Mutating a minibinder against the nickel-binding domain of NikR

The starting design was a 91-residue minibinder that lay along an exposed strand of its target, the C-terminal nickel-binding domain of the bacterial transcription factor NikR.

Target sequence: MTKTTILGVLLRKRTVTSPEFQAIISRHGCNIKTRIGIHNASNNVCSPDGVILLDVIGEETDIQALENDLRAVDGAEVQKMVFKFE

Starting design: GKYEKLKKFLEKYDGKIVILDEEEFLEYLEEIKPFMDPYDYLELEYMYEDAFGSGIKNVVNIFKLNDILLIVESIVFDGKKKIRIYVKLKR

In silico complex, binder last:
Amino acid sequence: MTKTTILGVLLRKRTVTSPEFQAIISRHGCNIKTRIGIHNASNNVCSPDGVILLDVIGEETDIQALENDLRAVDGAEVQKMVFKFE
Amino acid sequence: GKYEKLKKFLEKYDGKIVILDEEEFLEYLEEIKPFMDPYDYLELEYMYEDAFGSGIKNVVNIFKLNDILLIVESIVFDGKKKIRIYVKLKR
Repeated sequence: MTKTTILGVLLRKRTVTSPEFQAIISRHGCNIKTRIGIHNASNNVCSPDGVILLDVIGEETDIQALENDLRAVDGAEVQKMVFKFE
Repeated sequence: GKYEKLKKFLEKYDGKIVILDEEEFLEYLEEIKPFMDPYDYLELEYMYEDAFGSGIKNVVNIFKLNDILLIVESIVFDGKKKIRIYVKLKR
């Protein structure tokens, strides 16, 4: 059974959280197939928050370790989606 | 508006797909830095790290900043990792 796991990460206060987030991404790079940053702003809004989507791969224990590290970041909100294919 | 200088810098890319090698992308980062919000610019610096230094196969950053759509994507072109840039400007 194949599956796709997506970790969605909202990074609040990006100037503070992004270095810690990037260190985690670098440490777990082999378990990340795709990283997508989605950045919206307007004239009167400077958003310190950011949304990152991670298409994660590998052994379940490695994926869980990545998820755990991300959830430990103060200012990161993590959502997980798992889709199973036959 | 806040993004008028960035929009003016990006006019030469409007409606085009540009493919940059690693050195060309570093030059692009230096050129665009004065015009980008520091938070957004940091994402492009990390993209350089991810695309050319880590095991992450695909990195994409999508910026929608008022009338600017900027999409920056790591790709494999001619067997080498490169950066594809697409810009669309609205009036």

The binder's second strand and flanking loops, from Lys57 to Asn66, formed backbone hydrogen bonds with target Lys33, Arg35, Gly37, His39 and Ala41. The binder's third helix lay against target Arg14, Thr15, Ser18 and Gln22, and its Glu43 and Asp50 formed salt bridges with target Arg35. All structures and binding outcomes described here were computed, and none was measured. Each candidate was compared with the parent sequence, meaning the best design up to that point.

The first candidate carried Asn61→Tyr + Ile62→Ala in the binder's second strand. Asn61 had hydrogen-bonded to target His39, and Ile62 had paired through its backbone with target Gly37 and His39. Predicted binding was reduced. Ala62 kept the pairing, but Tyr61 only grazed the target, and backbone bonds to target Ala41 disappeared. The ring may have been too bulky to replace the small amide, although the two mutations were not separated.

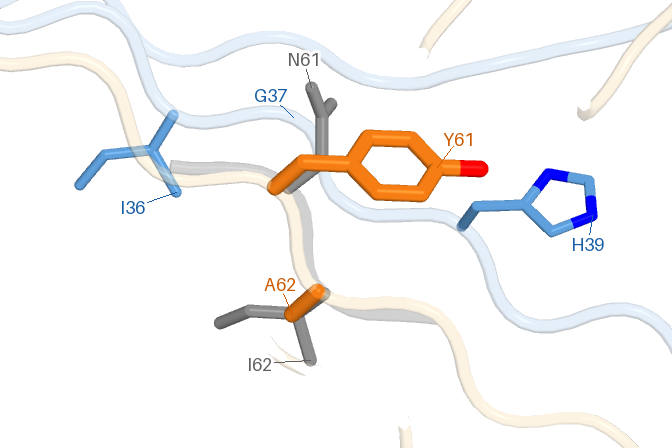
Asn61→Tyr + Ile62→Ala near target Ile36, Gly37 and His39, with old side chains gray, new ones orange and target residues blue. Throughout, dashed lines are the polar contacts of just the one model drawn; the text goes by what most predictions agree on, which may be fewer bonds.

Tyr39→Phe + Tyr46→Ala altered the third helix. Tyr39 had touched target Arg14, Thr15, Cys46 and Pro48, while Tyr46 had rested against target Ser18 and Gln22. Predicted binding was essentially unchanged. Phe39 retained only target Arg14, and Ala46 hardly reached the surface, suggesting that the lost contacts contributed little. The parent sequence was kept.

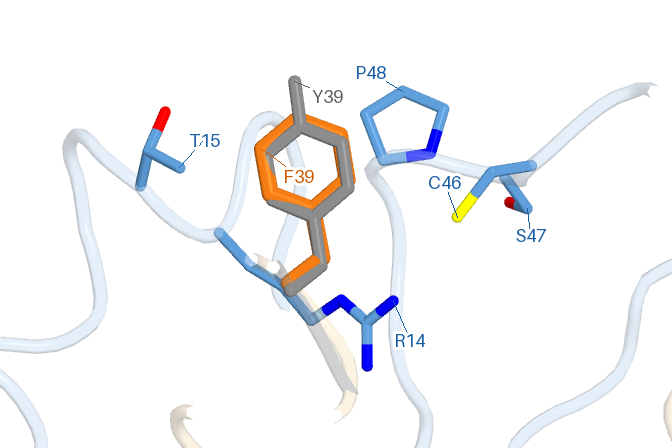
Tyr39→Phe beside target Arg14, Thr15, Cys46 and Pro48.

Asp40→Ser + Val60→Ile changed a helix residue that formed a salt bridge with target Arg14 and a strand residue that touched target Ile36. The pair was predicted to improve binding and became the parent sequence. Ser40 made no lasting contact, whereas Ile60 kept the backbone bonds and the contact with target Ile36. Its extra carbon may have filled that hydrophobic site better, but neither mutation could be credited alone.

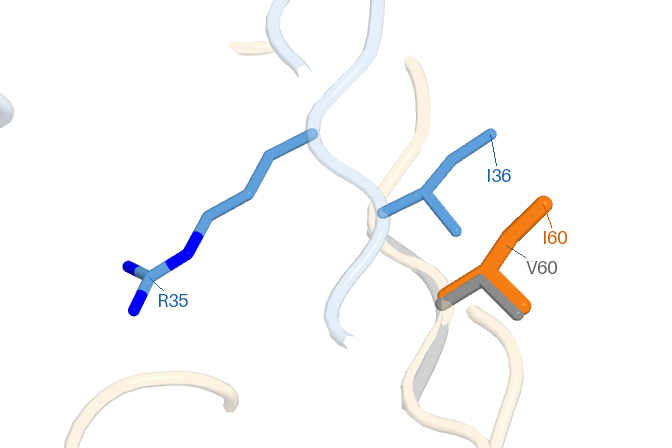
Val60→Ile beside target Arg35 and Ile36.

Lys64→Asp reversed a charge near the end of the second strand, where the lysine had leaned on target Asn40 and paired with the backbone of target His39 and Ala41. Predicted binding improved, and Asp64 was carried forward alongside Ser40 and Ile60. The pairing persisted, but the side-chain contact vanished, as did several contacts of binder Asn66. The contacts did not explain the gain; a shorter or negative side chain may simply have suited the surroundings.

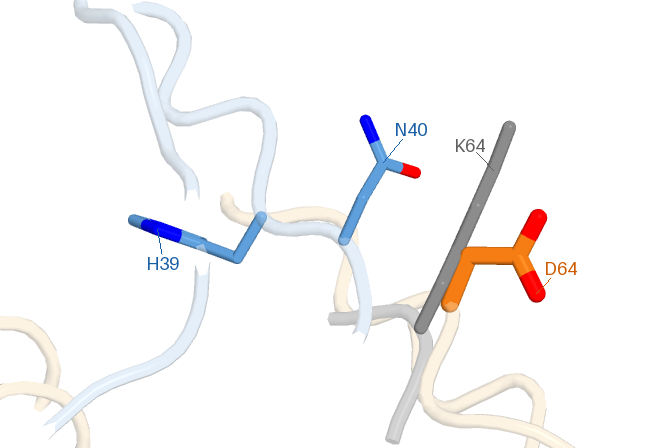
Lys64→Asp beside target His39 and Asn40.

In Asn61→His + Leu65→Gln, the replaced strand residues had bonded to target His39 and touched target Asn40, respectively. This candidate was predicted to impair binding severely. His61 scarcely met the target. Gln65 and binder Ser40 now hydrogen-bonded to target His39, but binder Asp64 lost its backbone bond to it. The new bonds apparently could not replace the original arrangement.

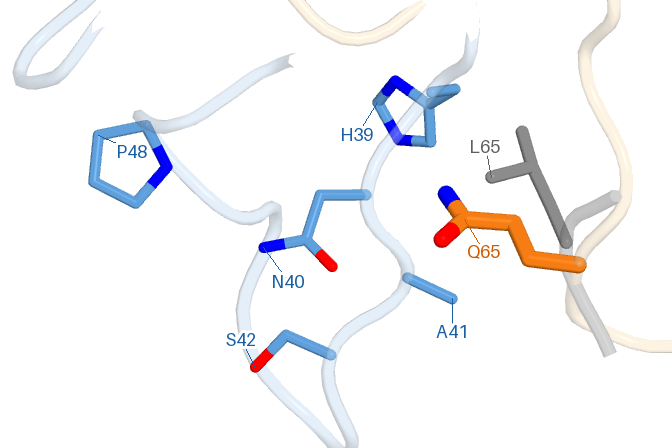
Leu65→Gln near target His39, Asn40 and Ala41.

Tyr39→Asn + Asn58→Ser removed a helix ring lying against target Arg14, Ser47 and Pro48, and a strand amide hydrogen-bonded to target Thr34. Predicted binding fell. Asn39 touched only target Arg14, and Ser58 kept its backbone pairing but lost the bond to target Thr34. Since Phe39 had shed similar contacts without evident cost, position 58 was a plausible cause, though losing the ring could also have mattered.

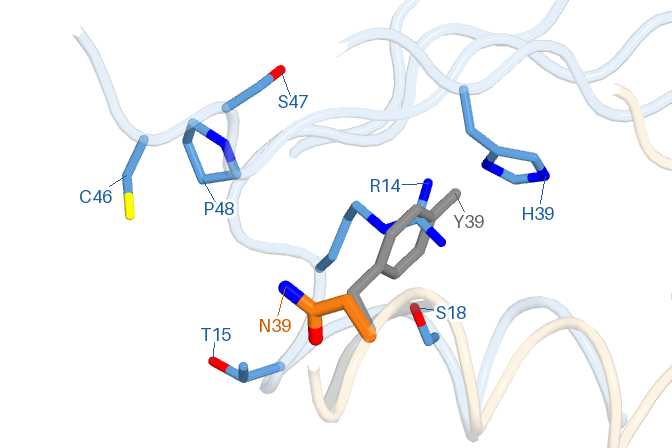
Tyr39→Asn near target Arg14, Ser47 and Pro48.

Lys2→Trp lay in the binder's N-terminal loop, where the lysine had hydrogen-bonded to the backbone of target Ser42 and Asn44 and touched target Val45. Predicted binding was greatly reduced. Trp2 lay against target Asn44 and Cys46 and still bonded to the former, but no longer to target Ser42. A flexible amine probably served this polar loop better than a rigid ring.

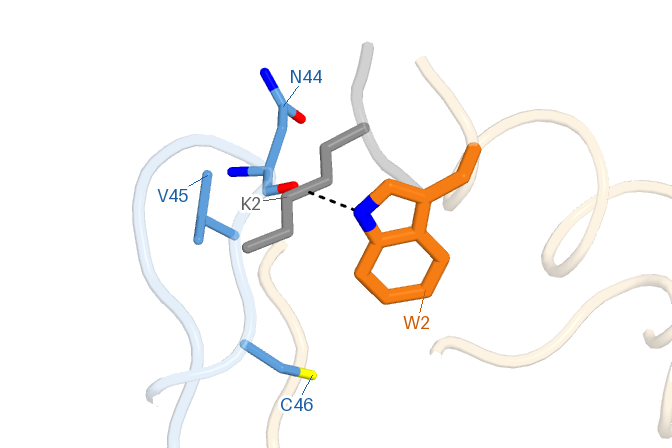
Lys2→Trp near target Asn44, Val45 and Cys46, with the old binder laid onto the new pose.

Asn58→Ile replaced the strand amide bonded to target Thr34 with a hydrocarbon. The mutation was predicted to impair binding sharply. Ile58 still touched target Thr34 and paired with target Lys33 and Arg35, but its side chain could not hydrogen-bond. Together with the Ser58 result, this suggested that the threonine needed a polar partner of sufficient reach.

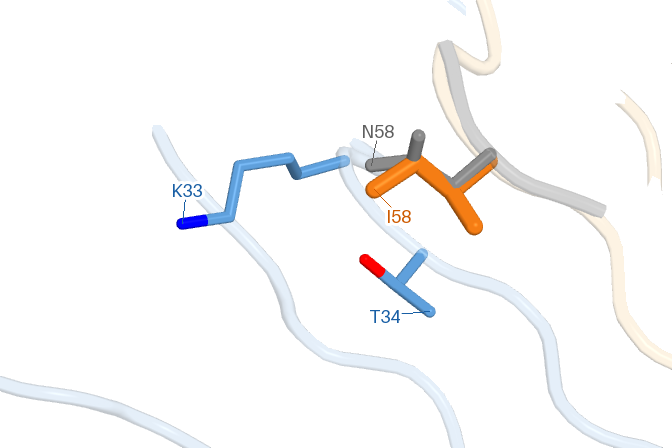
Asn58→Ile beside target Lys33 and Thr34.

Ile60→Thr put a hydroxyl into the strand position that contacted target Ile36. Predicted binding dropped steeply. Thr60 preserved the backbone bonds to target Arg35 and Gly37 but lost touch with target Ile36. Threonine favors strands much as isoleucine does, so its smaller size and polarity were the likelier causes.

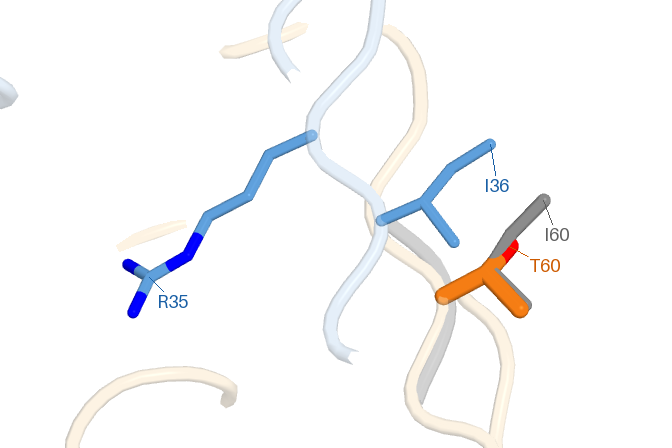
Ile60→Thr beside target Arg35 and Ile36.

Leu65→Val shortened the strand side chain resting on target Asn40. A large loss of binding was predicted. Val65 touched target Ala41 instead, while binder Tyr3 lost its contact with that alanine and binder Asp64 lost its backbone bond to it. Branching closer to the backbone may have unsettled this end of the strand pair.

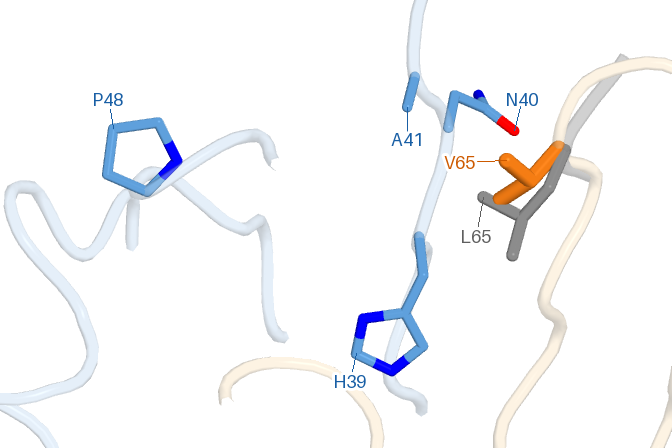
Leu65→Val near target His39, Asn40 and Ala41.

Asp37→Glu + Ile60→Met changed a loop residue touching target Cys46 and Ser47 and the strand residue facing target Ile36. The combination was predicted to impair binding. Glu37 shifted to target Val45, and Met60 still reached target Ile36. The helix gained hydrogen bonds, but binder Tyr3 and Asp64 lost their hold on target Ala41, which may have outweighed them. Either mutation could have been responsible.

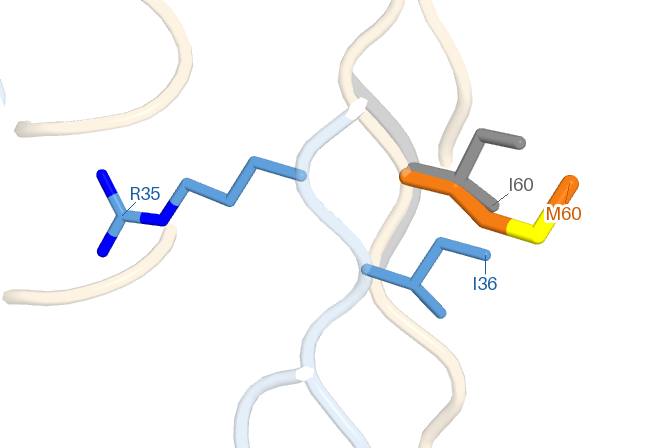
Ile60→Met beside target Arg35 and Ile36.

Leu42→Asn + Ile56→Glu replaced a helix leucine with no regular target contact and a loop isoleucine nestled against target Ile32. Predicted binding was reduced. Neither new residue engaged the target, and binder Lys57 moved against target Ile25 and Ile32, giving up its backbone bond to target Lys33. A carboxylate probably suited this hydrophobic patch poorly, although Asn42 might also have disturbed the helix.

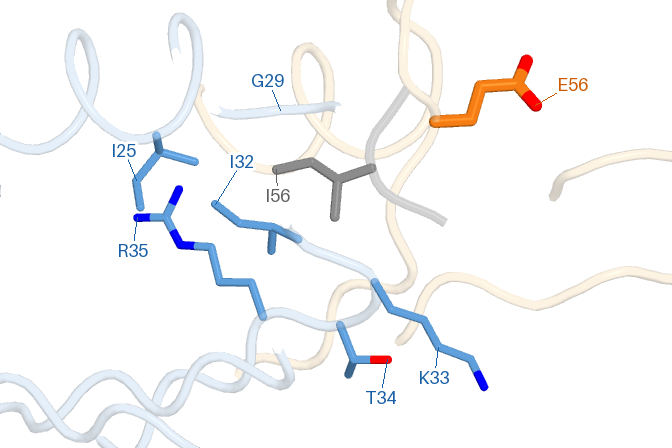
Ile56→Glu near target Ile25, Ile32 and Lys33.

Lys57→Arg + Asp64→Leu altered both ends of the paired segment, where the old residues had formed backbone bonds with target Lys33 and with target His39 and Ala41, respectively. Predicted binding was much weaker. Those bonds survived, and Leu64 added contact with target Asn40, so the contacts offered no clear explanation. Loss of the aspartate fitted its earlier advantage over lysine, but Arg57 could not be excluded.

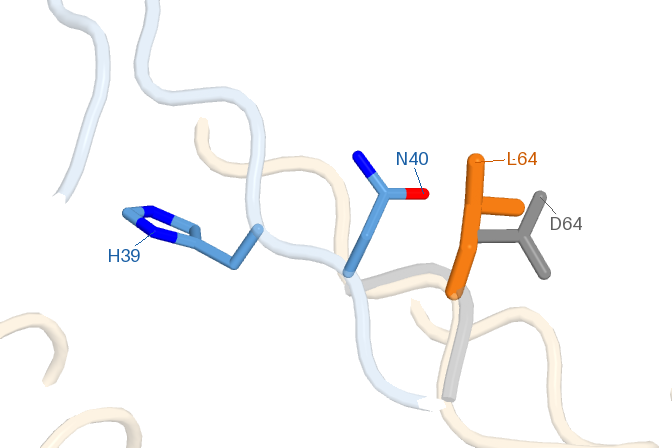
Asp64→Leu beside target His39 and Asn40.

Ile60→Val + Leu65→Gly trimmed the strand side chains touching target Ile36 and Asn40. This candidate was predicted to impair binding greatly. Val60 kept its contacts, whereas Gly65 only brushed the target loop. Glycine may have loosened the strand, and its presence prevented a clean comparison of valine with isoleucine.

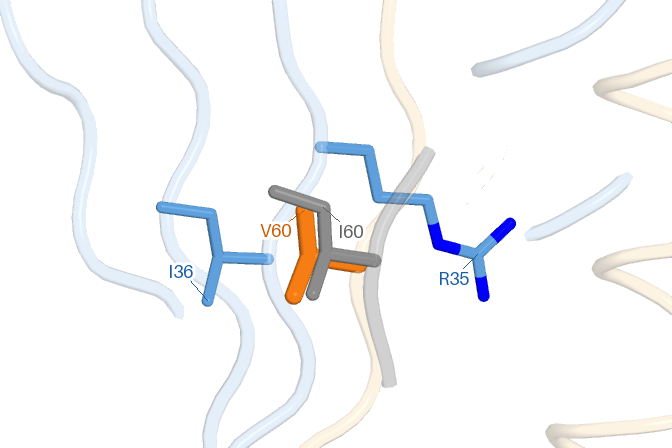
Ile60→Val beside target Arg35 and Ile36.

Asn61→Gln lengthened, by one carbon, the strand amide bonded to target His39. Predicted binding declined markedly. Gln61 bonded to the backbone of target Gly37 instead, and binder Glu43 also lost contact with the histidine. New polar contacts from the helix did not compensate. Tyrosine, histidine and glutamine had all failed to keep the bond to target His39, suggesting that asparagine's length mattered.

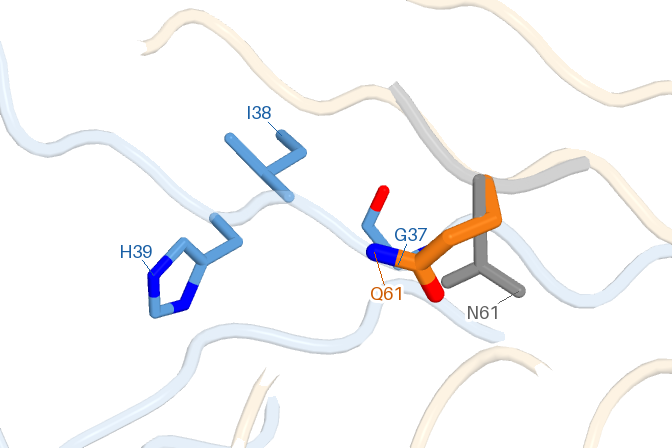
Asn61→Gln near target Gly37, Ile38 and His39.

Ile60→Met, now made alone, exchanged the branched side chain against target Ile36 for a flexible, unbranched one. Predicted binding was reduced. Met60 kept the backbone pairing but this time lost contact with target Ile36. Both methionine candidates had fared worse than the parent sequence, so shape probably mattered here as well as hydrophobicity.

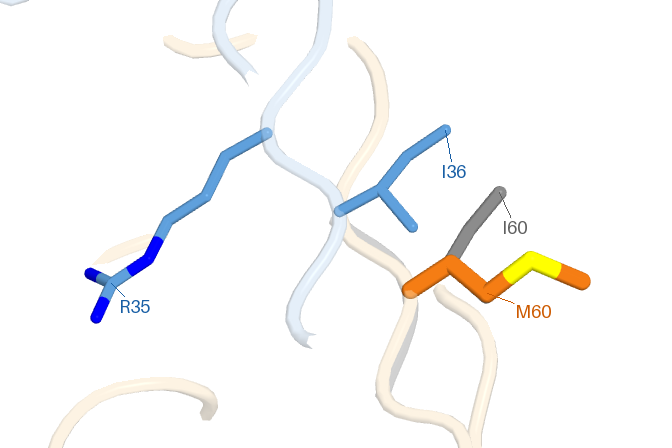
Ile60→Met as a single mutation, beside target Arg35 and Ile36.

Leu65→Phe enlarged the strand side chain next to target Asn40. The mutation was predicted to impair binding strongly. Phe65 spread across target His39, Asn40, Ala41 and Cys46, yet the broader contact brought no benefit. Given the results with smaller and polar replacements, the site appeared to favor leucine's particular shape.

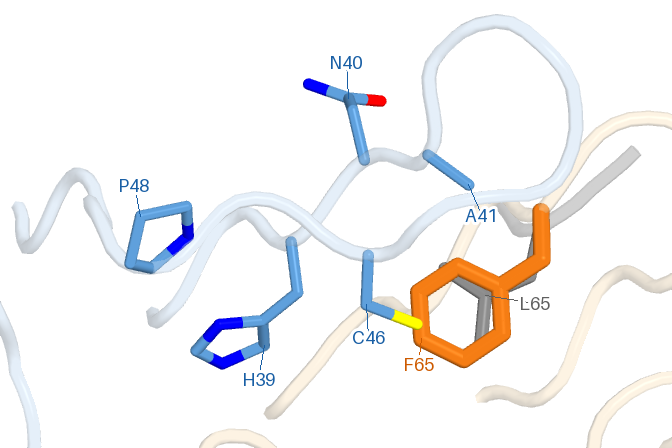
Leu65→Phe near target His39, Asn40, Ala41 and Cys46.

Tyr46→Phe removed the hydroxyl from the helix ring lying against target Ser18 and Gln22. Predicted binding stayed about the same, and the parent sequence was retained. Phe46 kept those contacts. In agreement with the Ala46 candidate, the position seemed undemanding.

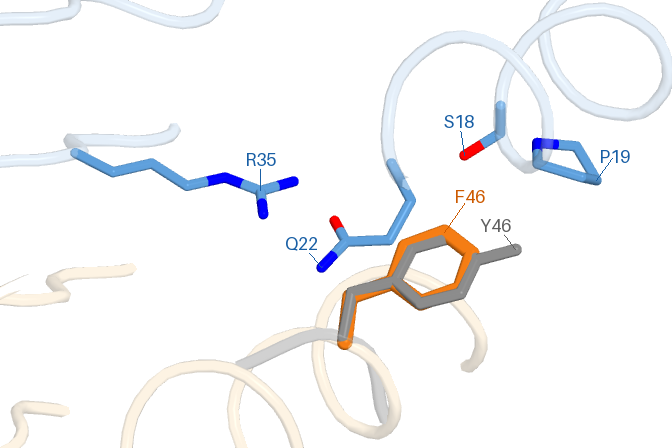
Tyr46→Phe near target Ser18, Pro19, Gln22 and Arg35.

The best design overall carried Asp40→Ser + Val60→Ile + Lys64→Asp. Its predicted binding was far better than that of the starting design, and its interface was modelled with confidence.

Final design: GKYEKLKKFLEKYDGKIVILDEEEFLEYLEEIKPFMDPYSYLELEYMYEDAFGSGIKNVINIFDLNDILLIVESIVFDGKKKIRIYVKLKR

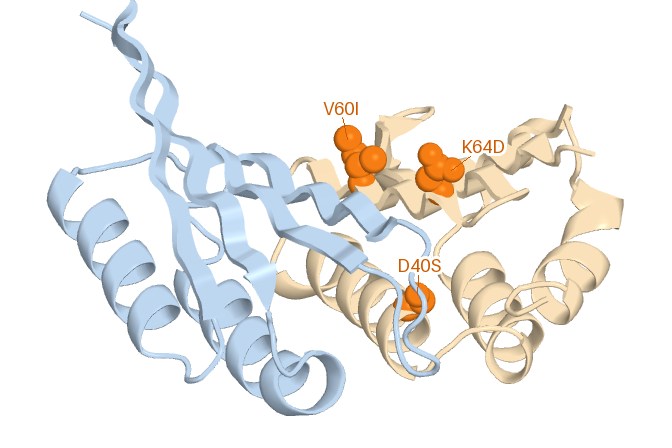
The final complex, with the target pale blue, the binder pale orange and side chains that differ from the start as orange spheres.

The predictions favored a binder strand paired with the target from Lys33 to Ala41, carrying closely fitted side chains. On the binder, they favored Asn58 for target Thr34, Asn61 for target His39, branched hydrophobic Ile60 against target Ile36, Leu65 beside target Asn40 and short, acidic Asp64. Lysine was preferred to tryptophan at binder position 2, and, less certainly, a hydrophobic residue at 56 against target Ile32. Binder Glu43 and Asp50 remained paired with target Arg35 but were never varied. Binder position 46 tolerated change, position 39 accepted phenylalanine, and the salt bridge from position 40 appeared dispensable. The changes to avoid were those that broke the asparagine hydrogen bonds, made position 60 polar or unbranched, or replaced Leu65, even when they added contacts.